Minibinder design against a Fagaceae RNase H type-1 domain-containing protein

Target sequence, possibly one domain of the protein: MKQDIIYPPVKWTPPPKPVYKANFDAALFEHVGLAGLGVVLRDSGGNVIAALSEKIKLPQTVELAEALAARRAVIFAAELSIFKVMVEGDCLRVIQALNGQGSCLTMFGHVVEETRRLGSCLELCSFHHVKREGNKLAHSLARRAVLSANVDVWVEELPEDLDAVFQGDFAM

Starting minibinder, 76 residues: MSPIQRLSAILMAKIDSFSISEARTVLPALKELVRIIQKAVRDGDGGEDDQERLREGVIAFGAVRMALIKKIEREQ

Co-folded model of the target and the binder:
């Protein structure tokens, strides 16, 4: 297995103890005017602490949808008394904006500025870009959100249909 | 602030006052409570207002449970 990799696949990796990892993603359902937000929190052992699927009105851009998902990830961590968190997403523009300084003048800039502020209230909050392959569970939660009435939350569990995606993050 | 949110806030403020033995006793009860609430949410029990209260409970008691786990890890 490891001998057959020229570039190691970008797989999800657990955070170091005592930090948690929040992965976020957004999915657009343009044909019905909706978007889905997906968030999953995992500990250093890769165990799911909590997960969320949220249906929202379709934002004007994919970057705005992704920024809203990032904001939801920070809020969700705080709601669950998690104050040391690495926040990961696969939208490079949003991650770069979150790691920038000063005013963000994009359409999604106010969400980014609020997200930075919320993160600064935590003990540790860092923002990291990850490729889609390391963000599969959050992506599945975001796509699943179209099935929600409004928001679905799972604590220490996942919806049954996502177990294979979860196990795949640890397959080598 | 809903009654569930008020209860959660009180319990969160008292985390450090739990003995390790009390925390270990409470943890499995909270796990079972959260499991039961999550089942009620999945089953669509009650009306929309009840569903909102149940989702609040999942998060609120999940947070208390997380805080107790961290307390035990910190003080062992």
């Amino acid at each position: 297995m490891k001998q057959d990799i020229i570039y190691p696949p970008v797989k999800w990796t657990p955070p170091p103890k005592p930090v948690y990892k929040a992965n976020f993603d957004a999915a657009l359902f343009e044909h019905v005017g909706l978007a889905g937000l997906g968030v999953v929190l995992r500990d250093s052992g890769g165990n799911v602490i909590a997960a969320l699927s949220e249906k929202i009105k379709l934002p004007q851009t994919v970057e705005l949808a992704e920024a809203l998902a990032a904001r939801r990830a920070v809020i969700f961590a705080a709601e669950l008394s998690i104050f040391k968190v690495m926040v990961e997403g696969d939208c490079l523009r949003v991650i770069q904006a979150l790691n920038g300084q000063g005013s963000c003048l994009t359409m999604f800039g106010h969400v980014v500025e609020e997200t930075r502020r919320l993160g600064s209230c935590l003990e540790l909050c860092s923002f990291h870009h990850v490729k889609r392959e390391g963000n599969k569970l959050a992506h599945s939660l975001a796509r699943r959100a179209v099935l929600s009435a409004n928001v679905d939350v799972w604590v220490e569990e996942l919806p049954e249909d996502l177990d294979a995606v979860f196990q795949g993050d640890f397959a080598m | 602030m809903s009654p569930i949110q008020r209860l959660s806030a009180i319990l969160m403020a008292k985390i450090d006052s739990f003995s390790i033995s009390e925390a270990r006793t409470v943890l499995p009860a909270l796990k079972e409570l959260v499991r039961i609430i999550q089942k009620a949410v999945r089953d669509g029990d009650g009306g929309e207002d009840d569903q909102e209260r149940l989702r609040e409970g999942v998060i609120a008691f999940g947070a208390v449970r997380m805080a107790l786990i961290k307390k035990i890890e910190r003080e062992q």

Binder helices 2 and 3 lay against a target strand and the loop after it (Val151 to Glu157), the end of a target helix (Glu79 to Ser81), and nearby target Tyr20 and Ile49. All structures and outcomes here came from comparing computed models, and none was measured.

Trial 1 combined Q38E and I59T. Binder Gln38 had hydrogen-bonded to target Glu157 and the Val155 backbone, while binder Ile59 rested on target Glu79 and Val153. The result was a large predicted loss. The variant could not be placed reliably, though repulsion from target Glu157 and reduced hydrophobic contact were both plausible causes.

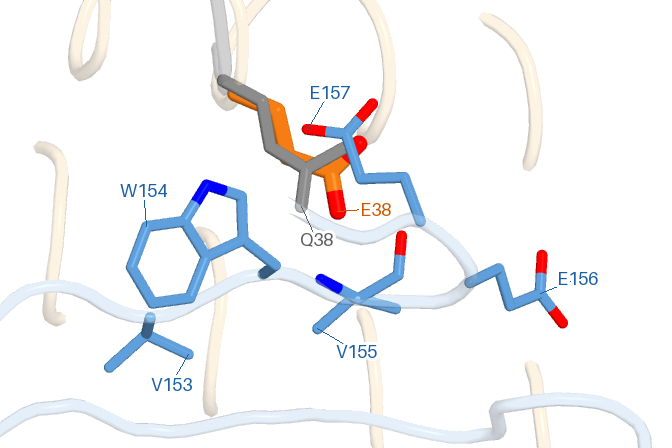
Q38E laid onto the earlier pose near target Val155 and Glu157, with the old side chain gray, the new one orange and target residues blue. Each close-up shows one of several predicted models, with close polar atoms joined by dashes; the discussion ignores those that don't recur across predictions.

Trial 2 made V58I and M66W, where the valine had touched target Val155 and the methionine target Tyr20 and Ile49. It scored far below the starting design. No dependable pose emerged, so crowding by the tryptophan was only a guess.

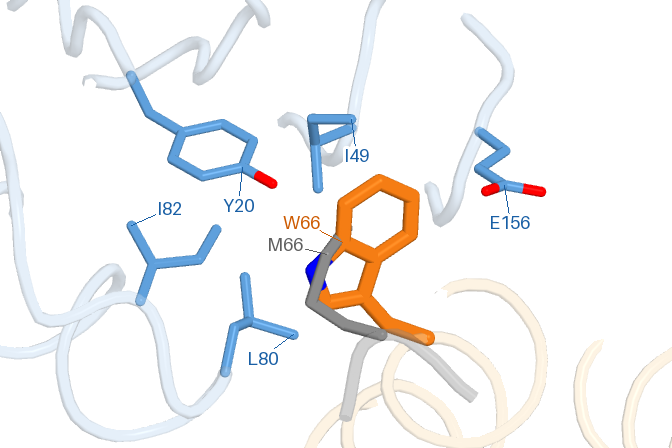
M66W beside target Tyr20, Ile49 and Leu80.

Trial 3, A63G, removed a methyl group that lay against target Leu80. The swap was predicted to improve binding, and this variant became the working design. The backbone of binder Gly63 hydrogen-bonded to target Ser81, binder Val58 reached target Val153, and binder Met66 traded target Tyr20 for Ser81. Losing the methyl probably let helix 3 settle closer.

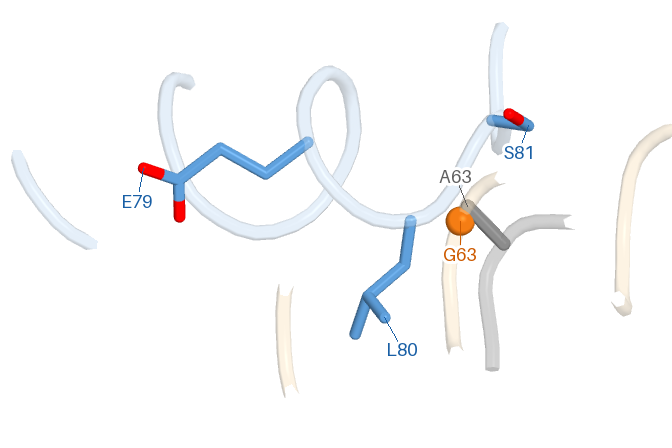
A63G beside target Glu79, Leu80 and Ser81.

Trial 4 paired L30A with R55K. Binder Leu30 had no lasting contact, and binder Arg55 hydrogen-bonded to the target Val151 backbone. The pair brought a predicted gain and was kept. The lysine retained that bond, lay along target Val151 and Val153, and formed a salt bridge with target Asp152, while binder Ile59 reached target Phe76. Lysine's flexible stem and charged tip seemed to suit this strand, although neither swap was tested alone.

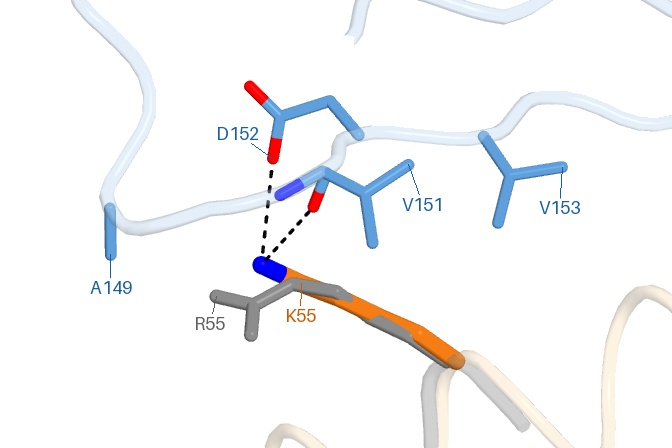
R55K beside target Val151, Asp152 and Val153.

Trial 5 introduced Q38Y and A67G. The glutamine had bonded to the target Val155 backbone and touched Glu157, while the alanine only grazed target Ser81. This variant was a much poorer predicted binder. The pose shifted, with the tyrosine meeting target Phe76, Glu79 and Val153, and binder Arg42 lost its salt bridge to target Glu157. The new contacts apparently did not repay a weaker hold on the strand, and the glycine may also have loosened helix 3.

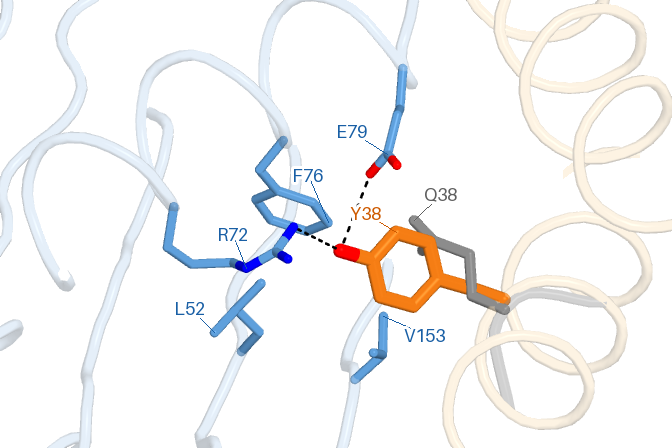
Q38Y near target Phe76, Glu79 and Val153, with the old binder laid onto the new pose.

Trial 6, M66N, replaced a methionine nestled against target Ile49, Leu80 and Ser81. Predicted binding fell sharply. The asparagine made only a hydrogen bond to the target Leu80 backbone, suggesting that a short polar side chain could not cover this largely hydrophobic patch.

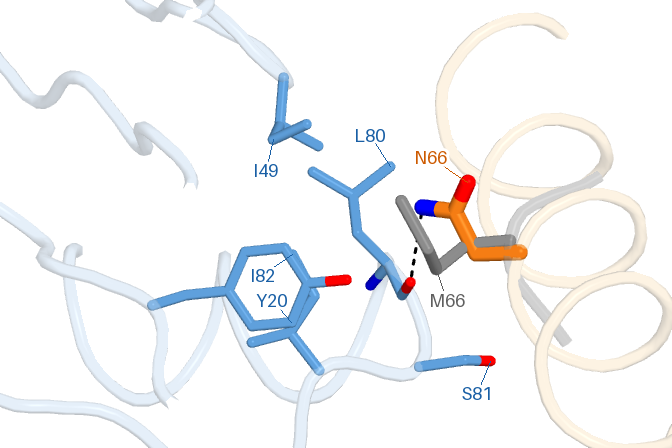
M66N beside target Ile49, Leu80 and Ser81.

Trial 7 made V34I and K70N. The valine had touched target Val155, and the lysine had leaned on target Tyr20 and bonded to the Ser81 backbone. The variant scored above the working design and replaced it. The isoleucine kept the valine's contact, the asparagine kept the backbone bond, and binder Met66 regained target Tyr20. Fuller hydrophobic packing may have helped, but the credit could not be divided between the swaps.

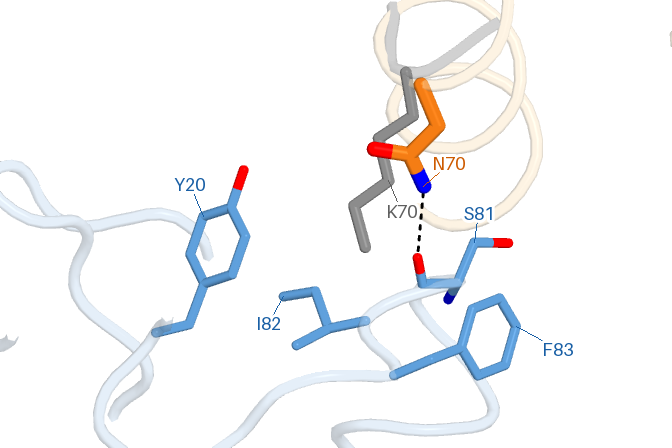
K70N beside target Tyr20 and Ser81.

Trial 8 combined I34W, at a residue touching target Val155, with E48A, at one without a regular partner. Together they were predicted to impair binding greatly. The tryptophan touched target Val155 and Glu156, but binder Gln38 no longer lay against target Glu157. The large ring may have disturbed its neighbour, though an effect of E48A could not be excluded.

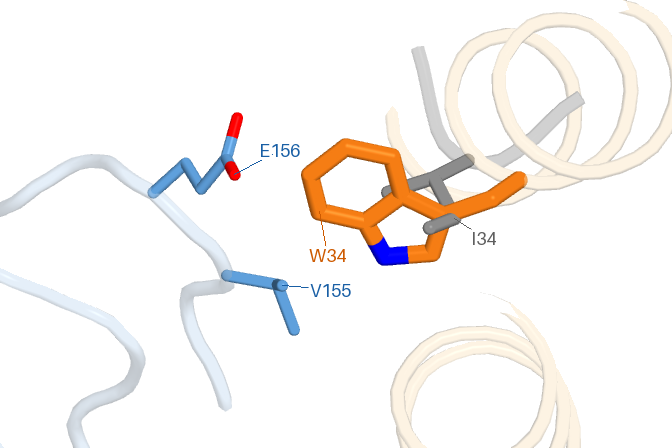
I34W beside target Val155 and Glu156.

Trial 9 brought in M66E and A67S. The methionine had covered target Tyr20, Ile49, Leu80 and Ser81, and the alanine had brushed target Ser81. A large predicted loss followed. The glutamate hydrogen-bonded to target Tyr20 and the serine to target Ser81, while binder Asn70 switched its bond from target Ser81 to Tyr20. As in trial 6, polar bonds seemed a poor exchange for methionine's packing.

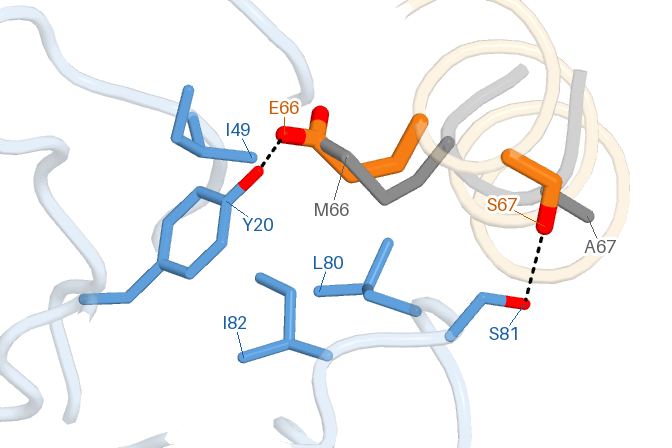
M66E and A67S beside target Tyr20, Ile49, Leu80 and Ser81.

Trial 10, R53N, changed a helix 3 residue with no persistent target contact. Predicted binding was essentially unchanged, and the swap was not kept. The asparagine did not engage the target either, which probably explained the tie.

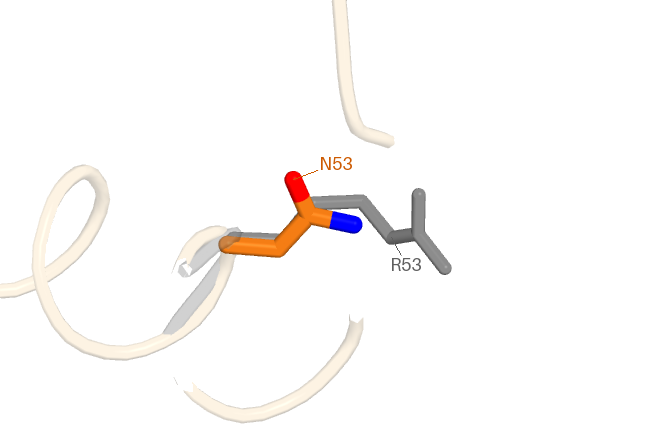
R53N, with no target residue close enough to draw.

Trial 11 paired Q38G with G63A. The glutamine had hydrogen-bonded to target Glu157 and the Val155 backbone, and the glycine to target Ser81. The pair was predicted to diminish binding. Those bonds disappeared, the restored alanine touched target Leu80, and binder Val58 lost target Val153. Trial 3 implicated the returning methyl, and removing the glutamine probably cost something too.

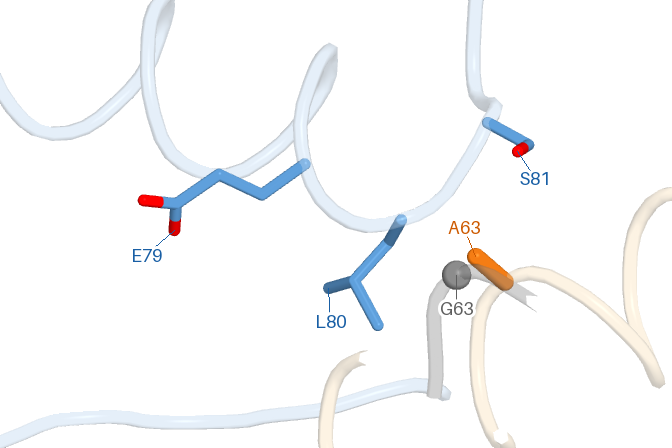
G63A beside target Glu79, Leu80 and Ser81.

Trial 12 made V58I and N70Y, where the valine had sat on target Val153 and Val155 and the asparagine had bonded to the target Ser81 backbone. It scored about level with the working design, which was retained. The isoleucine kept both contacts, while the tyrosine found no stable partner. Unless the effects cancelled, that bond mattered little, and M66W became the likelier cause of the loss in trial 2.

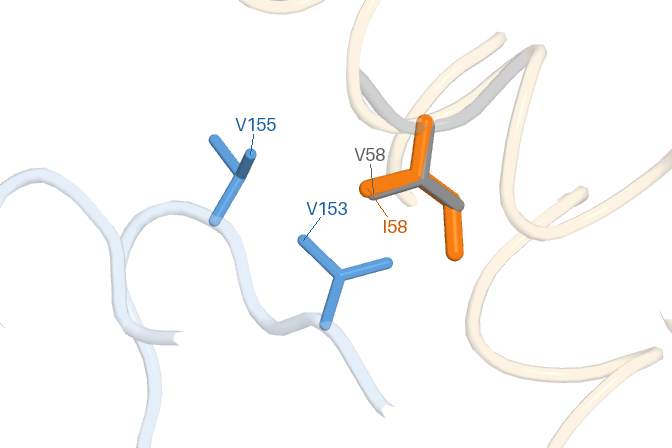
V58I beside target Val153 and Val155.

Trial 13 combined G62W and M66G. The glycine had scarcely reached target Leu80 and Val155, whereas the methionine spanned target Tyr20, Ile49, Leu80 and Ser81. The variant was a far poorer predicted binder. The tryptophan reached target Ile49, Leu80, Val155 and Glu156, but binder Gly66 touched little, and binder Ile34, Gln38 and Val58 each lost contact at points along the strand and loop. The ring may have wedged the surfaces apart while the methionine's patch went partly uncovered.

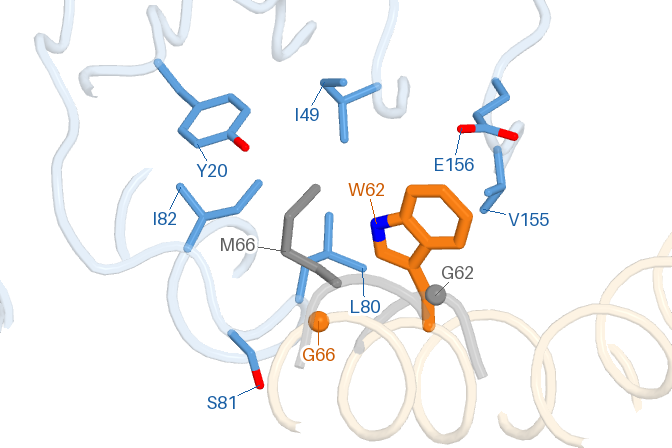
G62W and M66G beside target Tyr20, Ile49, Leu80 and Val155.

Trial 14, K31R, replaced a lysine that just brushed target Glu156. The prediction hardly moved, so the lysine stayed. The arginine formed a salt bridge with that glutamate, but charge pairs at an interface edge compete with water, which may be why it added little.

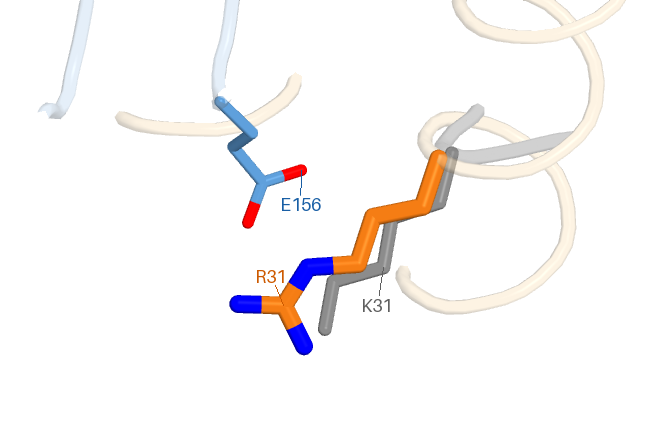
K31R beside target Glu156.

Trial 15 made I59T and G62S. The isoleucine had bridged target Phe76, Glu79 and Val153, and the glycine had lightly touched target Leu80 and Val155. The pair scored far below the working design. The threonine kept only target Glu79, the serine met target Val155, and binder Lys55 and Val58 both lost target Val153. Reduced hydrophobic contact, added bulk in a tight space, or both could have been responsible.

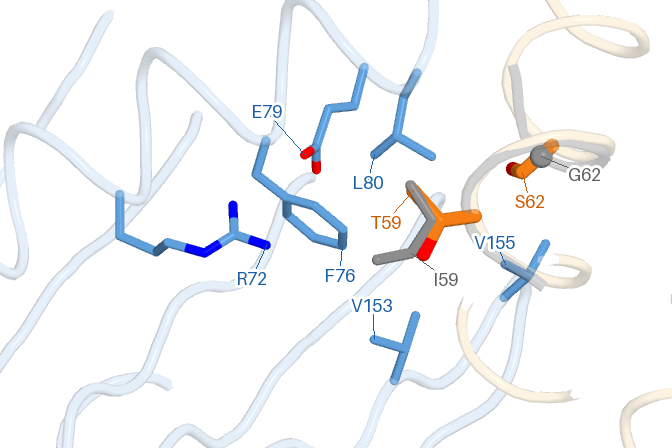
I59T and G62S beside target Phe76, Glu79, Val153 and Val155.

Trial 16, S19T, altered a binder loop residue with no consistent target contact. The swap was predicted to be roughly neutral and was not adopted. The threonine also had no partner, so the position probably lay too far away to matter.

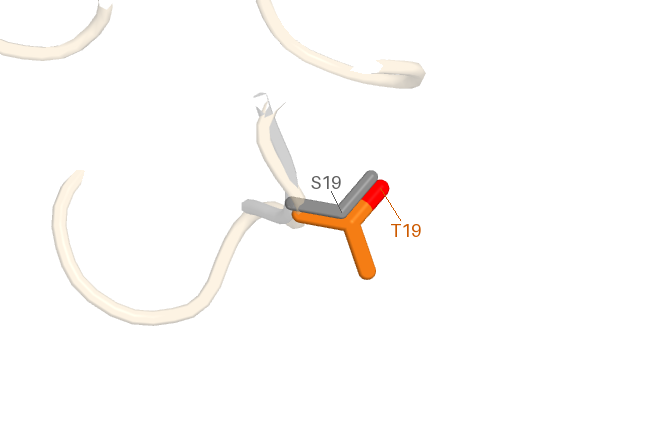
S19T, with no target residue near enough to show.

The best design came from trial 7 and carried L30A, V34I, R55K, A63G and K70N. It was a far better predicted binder than the start, with a confidently modelled interface.

Final sequence: MSPIQRLSAILMAKIDSFSISEARTVLPAAKELIRIIQKAVRDGDGGEDDQERLKEGVIAFGGVRMALINKIEREQ

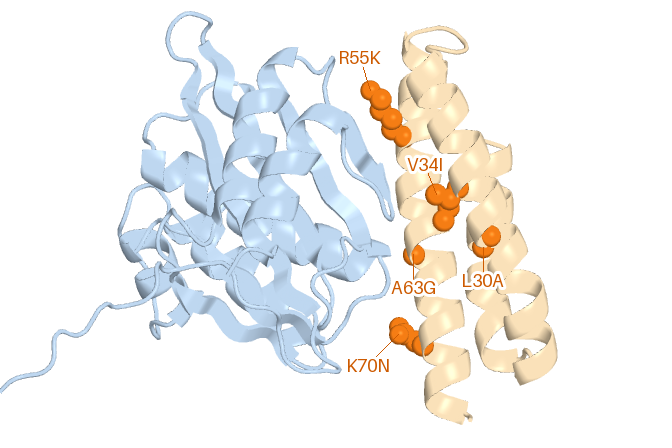
The final complex, with the target pale blue, the binder pale orange and side chains that differ from the start as orange spheres.

The predictions favored a binder with a core of medium-sized hydrophobic side chains: Met66 over target Tyr20, Ile49 and Leu80, Ile59 between target Phe76 and Val153, and Ile34 with valine or isoleucine at 58 on target Val155. They also favored glycine at binder position 63, and probably 62, where helix 3 seemed to need a close approach.

Around that core, the preferred design paired binder Gln38 and Lys55 with the target strand's backbone, and binder Lys55, Arg65 and Arg42 with target Asp152, Glu156 and Glu157, respectively. The clearest thing to avoid was a short polar residue at binder position 66. Replacing Gln38, placing threonine at 59, enlarging 62, and putting tryptophan at 34 or 66 were also disfavored, though only tested in paired swaps.